# Side-chain swaps in a minibinder against a clostridial YlxR family protein

A proline set among arginines and lysines marks the site studied here, near the N-terminus of a YlxR family protein from Clostridia. All structures and binding outcomes below were computed rather than measured.

Target sequence: MPRKVPQRMCVTCRTMKSKRELIRIVLSQDGSVMLDATGKKPGRGAYVCRSRTCIAQAVRAHRLDKGLKTAVGADVIDQLIKEMEALPEHDPTDTDNEEDTGSGR

Starting 88-residue minibinder: HLSLEELVEIAEEQSEFFTSFVGDLINSGEFSEATQKLVEKLKKEALEFFDEVLKKLDEAGDKELKEYIQDHKDAIEEQFDNYLMAAQ

Backbone model:
Amino acid sequence: MPRKVPQRMCVTCRTMKSKRELIRIVLSQDGSVMLDATGKKPGRGAYVCRSRTCIAQAVRAHRLDKGLKTAVGADVIDQLIKEMEALPEHDPTDTDNEEDTGSGR
Amino acid sequence: HLSLEELVEIAEEQSEFFTSFVGDLINSGEFSEATQKLVEKLKKEALEFFDEVLKKLDEAGDKELKEYIQDHKDAIEEQFDNYLMAAQ
Repeated sequence: MPRKVPQRMCVTCRTMKSKRELIRIVLSQDGSVMLDATGKKPGRGAYVCRSRTCIAQAVRAHRLDKGLKTAVGADVIDQLIKEMEALPEHDPTDTDNEEDTGSGR
Repeated sequence: HLSLEELVEIAEEQSEFFTSFVGDLINSGEFSEATQKLVEKLKKEALEFFDEVLKKLDEAGDKELKEYIQDHKDAIEEQFDNYLMAAQ
């Protein structure tokens, strides 16, 4: 039985996609807003498409504030974009068959 | 009466249903006050159910399945919150 990875919505364009097609933005326990490349960081998260436009608009239109339950200022836009651009062009798990890691016993 | 495996299957089905249903509400622009109250109630009830399943998985020591169900709980919680933010 293949495990189904649940979909997330990009908060900017409101399109449903798999987590592999999105990036997760989190409010960490120390209060920092940062990119979560693995999807495993604890804390509140919101998802956006892997694009400079969706990241920037999510911040500028305050679409992260309610989901993260914190005010998110425009000063983090460059940081988040730089973190996204440091990732591989495709999801690091694209070739690893992420579906199998969700299999129960 | 329900086995832990049956509870996991129900949680999966609810996750898929609520993710899709709430996404449709967002995309159709259904943001009436009555719908917002319904979504808040559904969020509370769904998350309580997921917490019960997670508690049983924790007691059973099934860390892999617990993480799997946690991912589904996170997905529906985030989708409910996406709706409530969009409704403002």

The binder met the target through its helices 1 and 3. Each candidate was compared with the parent sequence, meaning the best design up to that point, and its swaps were carried forward only where stated. Residues belong to the binder unless assigned to the target.

## Helix 3 along the basic face

Candidate 1 carried E64T+Y68A+N82Q. Y68 had rested against target R3, while E64 grazed target S103 and N82 grazed target M9 and V11. The predicted effect on binding was strongly detrimental. No reliable complex emerged, and the loss could not be assigned to one swap.

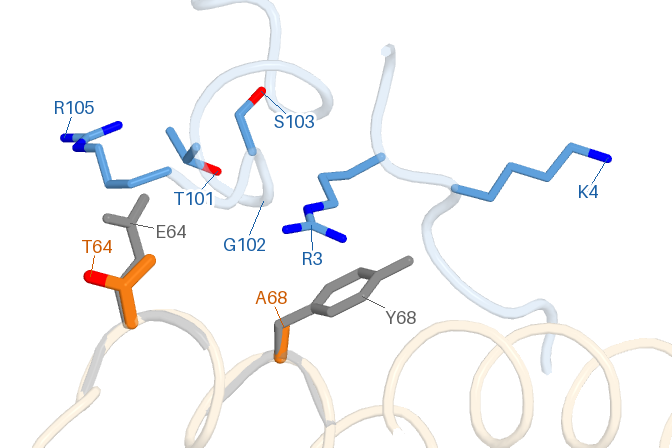
Y68A and E64T are overlaid on the parent pose near target R3, K4 and S103, with old side chains gray, new ones orange and target residues blue. The close-ups each come from a single predicted structure, whose polar contacts are dashed; the description keeps to bonds found in a majority of the models.

Candidate 2, M85V, shortened a side chain that lay against target K66. The variant was predicted to bind far worse. Its placement became uncertain, perhaps because valine lacked methionine's reach in this background.

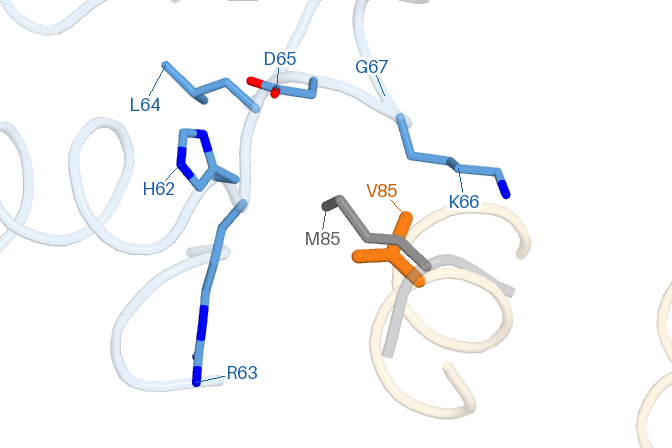
M85V is overlaid on the parent pose near target R63 and K66.

Candidate 3 combined D71W+H72D+Q88F. D71 had formed salt bridges with target R8 and K19, H72 had hydrogen-bonded to the backbone of target K4, and both had touched target P6. Q88 had no regular partner. In the prediction, the variant performed far worse than the parent sequence. It found no settled orientation, plausibly because those polar anchors were removed.

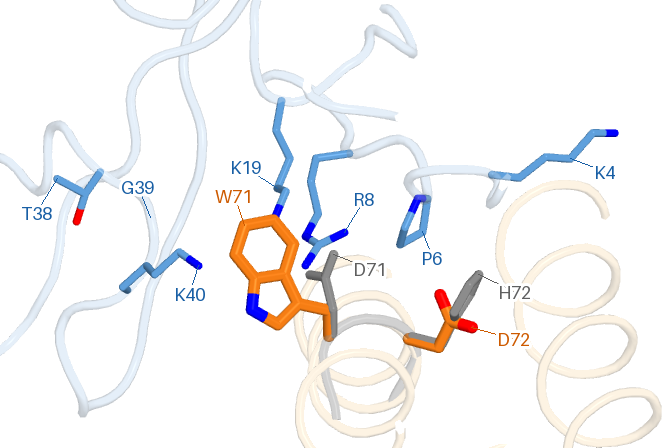
D71W and H72D are overlaid on the parent pose near target K4, P6, R8 and K19.

Candidate 4, Y68H, put a smaller ring beside target R3. The computed effect on binding was favorable, and this became the parent sequence. H68 kept the contact, while E5 gained a salt bridge to target R3, E78 packed against target R8, and M85 reached target K69. The smaller ring may have let the helices settle more closely.

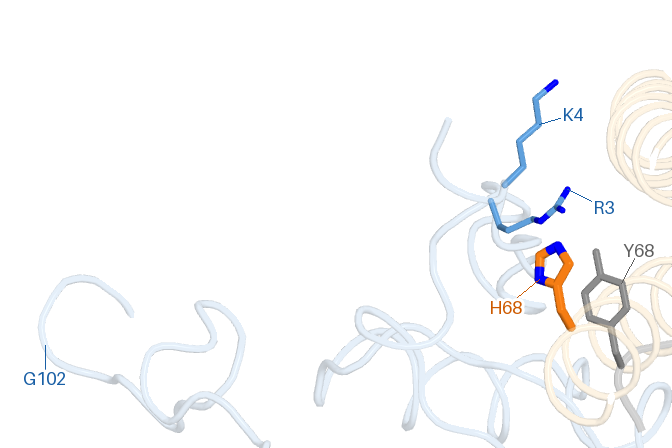
Y68H is shown with target R3 and K4.

Candidate 5, A75S, added a hydroxyl to a methyl group nestled against target P6 and R8. The variant was expected to bind far worse. No dependable binding mode remained, suggesting that this snug spot could not accommodate the added size or polarity.

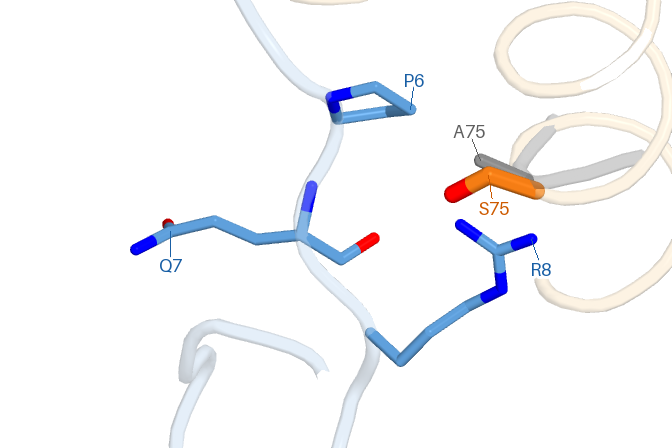
A75S is overlaid on the parent pose near target P6, Q7 and R8.

Candidate 6 was A75S+F80L+N82Y. A75 had abutted target P6 and R8, F80 had no lasting target contact, and N82 had brushed target M9. Its modelled performance fell far below that of the parent sequence. The complex was poorly defined, which A75S alone could explain.

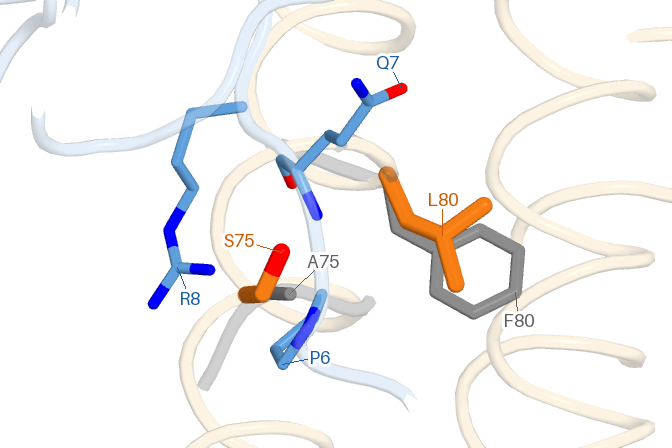
A75S and F80L are overlaid on the parent pose near target P6, Q7 and R8.

Candidate 7 introduced H68D+E78M+Q88L. H68 had leaned on target R3, E78 had paired with target R8 and touched target Y47, and Q88 was unengaged. The predicted effect was severely detrimental. The binder could not be placed reliably, possibly in part because methionine cannot replace the E78 salt bridge.

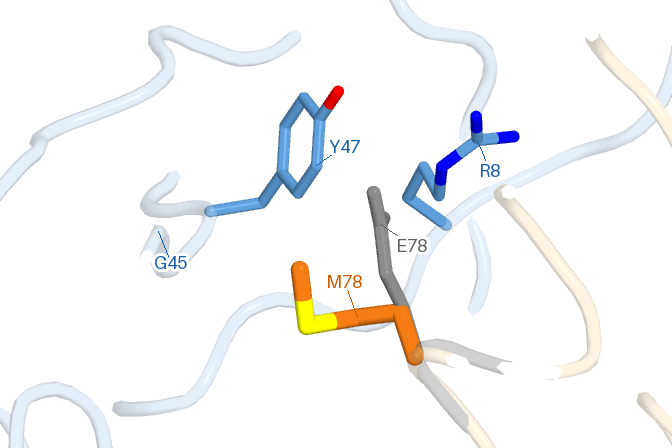
E78M is overlaid on the parent pose near target R8 and Y47.

## Helices 1 and 3 at the target's loop and strands

Candidate 8 carried T19Q+L57A+N82Y. T19, on helix 1, had skimmed target M16, and N82 had skimmed target M9. L57, on helix 2, made no sustained target contact. The variant was predicted to bind better and became the parent sequence. Q19 hydrogen-bonded to the backbone of target Q7 and packed against target M16, Y82 covered target M9, V11 and K66, and A57 remained uninvolved. E12 also exchanged its salt bridge with target R3 for contacts with target K4. The longer side chains probably filled gaps, although no swap was tested alone.

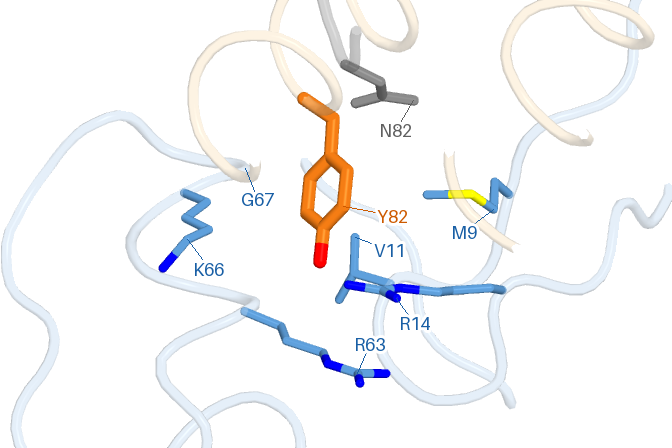
N82Y is shown with target M9, V11 and K66.

Candidate 9 combined E12Q+L65W+A75E. E12 had engaged target K4, L65 had grazed target R3, and A75 had sat against target P6 and R8. The variant performed far worse than the parent sequence in the calculation. No convincing complex formed. Glutamate may have been too large for position 75, despite the nearby positive charge.

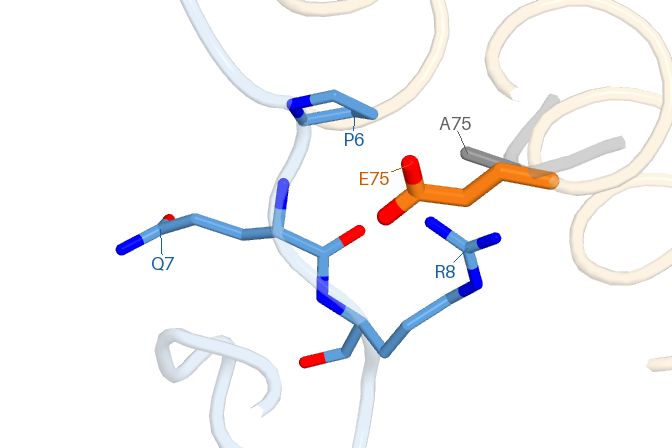
A75E is overlaid on the parent pose near target P6, Q7 and R8.

Candidate 10 was E12Q+Q19V+L65Q. E12 had held target K4, Q19 had linked target Q7 and M16, and L65 had just reached target R3. The computed effect on binding was strongly detrimental. The binder shifted, Q12 and Q65 found no stable partners, V19 made only glancing contacts, and I26 and N27 lost target R14. Valine's inability to form a side-chain hydrogen bond probably contributed.

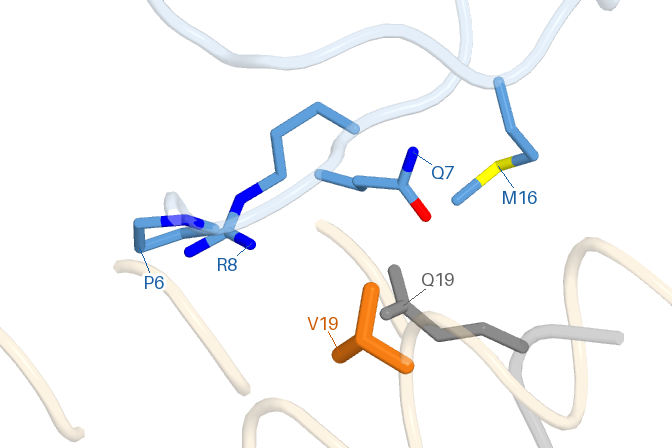
Q19V is shown with target Q7, R8 and M16.

Candidate 11, L65W+D74Q+A86W, altered residues lightly touching target R3, R8 and K66, respectively. It was expected to bind worse. Q74 hydrogen-bonded to target R8 and W86 lay against target R14 and R63, while W65 remained marginal and the salt bridge from E5 to target R3 disappeared. These mixed changes did not clearly explain the decline.

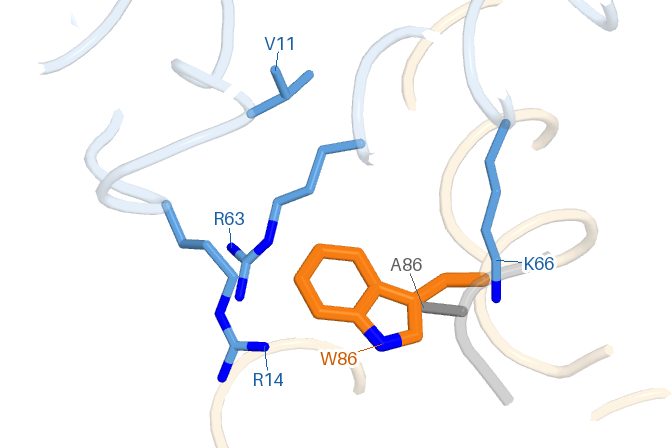
A86W is shown with target R14, R63 and K66.

Candidate 12 introduced E16P+L65F+A75R. E16 and L65 had brushed target K4 and R3, respectively, and A75 had fitted against target P6 and R8. Its predicted performance was far worse than that of the parent sequence. The docking was unresolved. Proline could have distorted helix 1, and arginine could have crowded and repelled target R8.

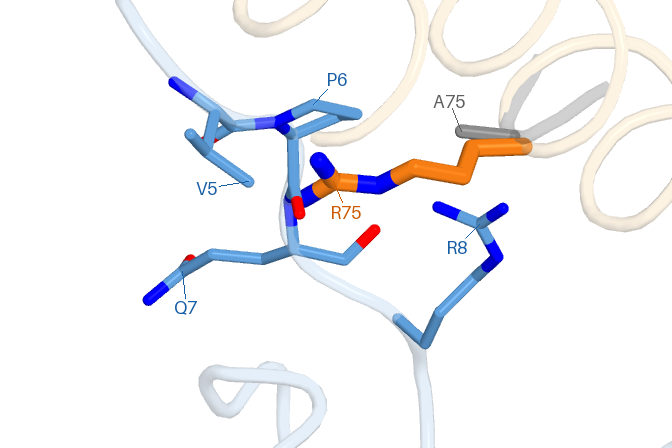
A75R is overlaid on the parent pose near target V5, P6 and R8.

## Helix 3 from its C-terminal turns inward, and neighboring helix 1

Candidate 13 carried Q79L+M85V+A86L. Q79 had grazed target M9 and M16, while M85 had rested on target K66 and A86 had only skimmed it. The modelled effect on binding was favorable, and all three swaps entered the parent sequence. L79 packed against target M9 and M16, V85 against target K66 and K69, and L86 against target R14, although D81 lost its salt bridge to target K69. Leucine suits methionines and the aliphatic stem of arginine. These contacts, or the swaps retained earlier, may explain why valine was now tolerated at position 85.

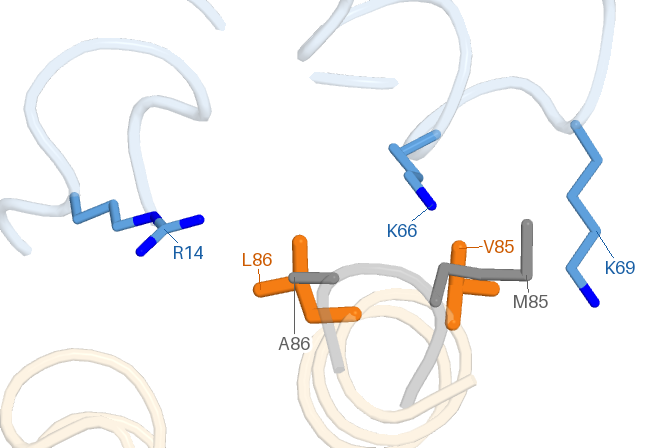
M85V and A86L are shown with target R14, K66 and K69.

Candidate 14 combined V22A+A75S+E77K. Of the replaced residues, only A75 had consistently touched the target, at its P6 and R8. The variant was predicted to bind far worse. Its position was indeterminate, as with the earlier candidates containing S75.

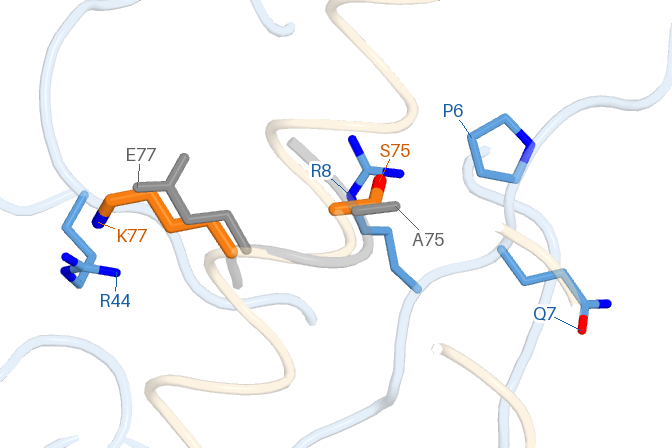
A75S and E77K are overlaid on the parent pose near target P6, R8 and R44.

Candidate 15 carried A75S alone, again at the contact with target P6 and R8. Its computed performance was far below that of the parent sequence. No reliable arrangement appeared, implying that the added packing elsewhere had not eased the need for alanine.

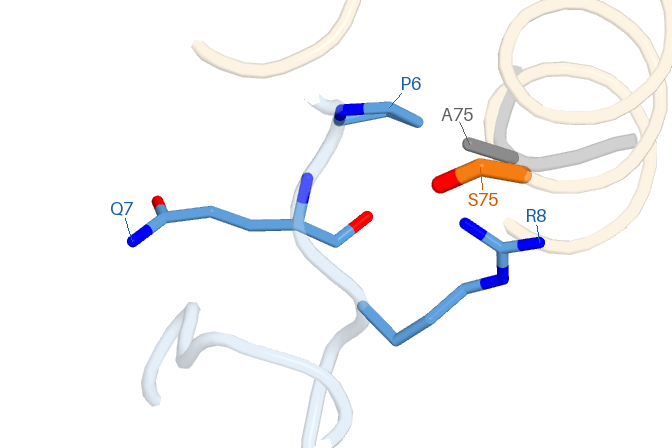
A75S is overlaid on the parent pose beside target P6, Q7 and R8.

Candidate 16 was Q19Y+H68Y+D74E. Q19 had contacted target P6, Q7 and M16, H68 had rested on target R3, and D74 had grazed target R8. The predicted effect was strongly detrimental. The new residues kept those contacts, and Y68 added a hydrogen bond to the backbone of target K4. However, E12, A75 and Y82 lost their packing against target K4, P6 and K66, respectively. The larger rings may have propped the interface apart.

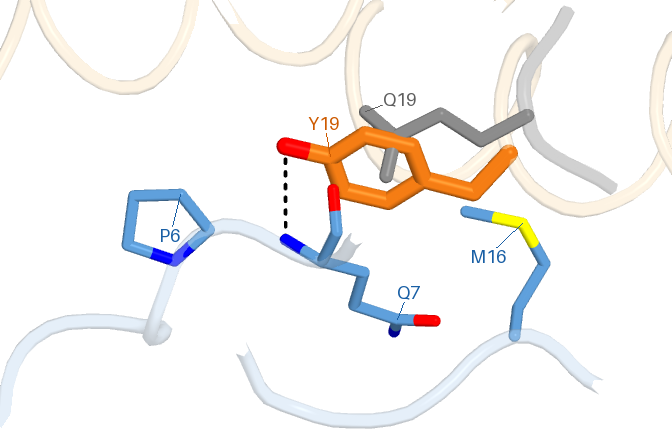
Q19Y is shown with target P6, Q7 and M16.

Candidate 17 introduced E12N+E16K+Y82R. E12 had touched target K4, E16 had formed a salt bridge with it, and Y82 had spanned target M9, V11, K66 and G67. The variant was expected to bind far worse. It gave no well-defined complex, plausibly because it removed acids and added positive charges opposite a basic surface.

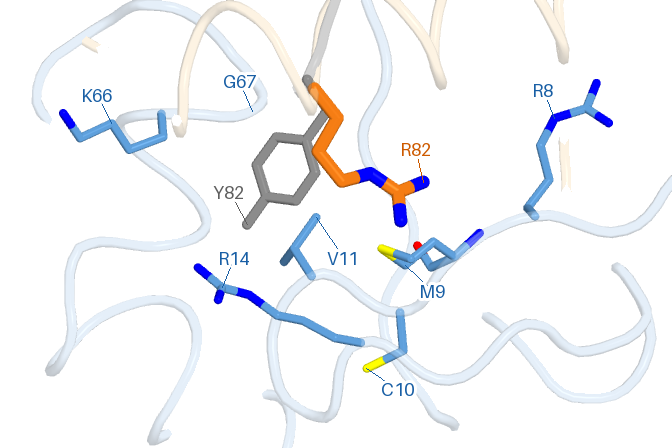
Y82R is overlaid on the parent pose near target M9, V11, K66 and G67.

## The interface as a whole

Candidate 13 was the best design overall, carrying T19Q+L57A+Y68H+Q79L+N82Y+M85V+A86L. It was predicted to bind far better than the starting design, with a confidently modelled interface.

Final sequence: HLSLEELVEIAEEQSEFFQSFVGDLINSGEFSEATQKLVEKLKKEALEFFDEVLKKADEAGDKELKEHIQDHKDAIEELFDYYLVLAQ

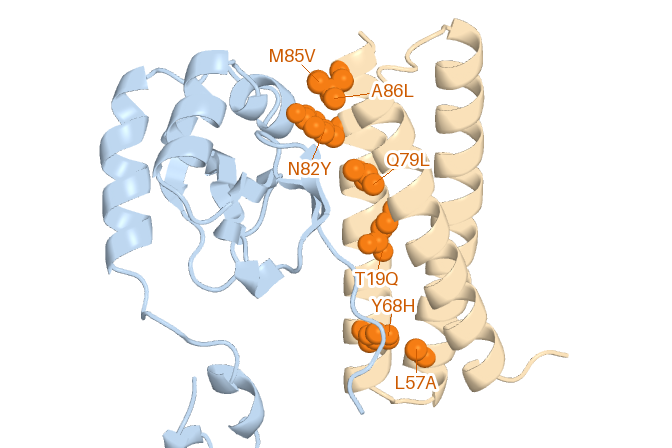
The final complex is shown with the target pale blue, the binder pale orange and side chains that differ from the start as orange spheres.

The predictions favored acidic partners for the target's basic residues: E16 for target K4, D71 for target R8 and K19, E78 for target R8, and D81 for target R44. Q19, N27, H72 and Y82 supplied hydrogen bonds to the target backbone. Nonpolar packing came from I26, L79, Y82 and L86 across target M9, V11, R14 and M16, with V85 beside target K66 and K69. Most of these assignments rested on modelled contacts or combined swaps.

Single swaps gave the clearest predicted preferences: alanine over serine at position 75, against target P6 and R8, and histidine over tyrosine at position 68, against target R3. The predictions disfavored every larger, more polar residue tried at position 75, M85V alone in the starting design, and combinations that stripped acids from the interface or added positive charge to it.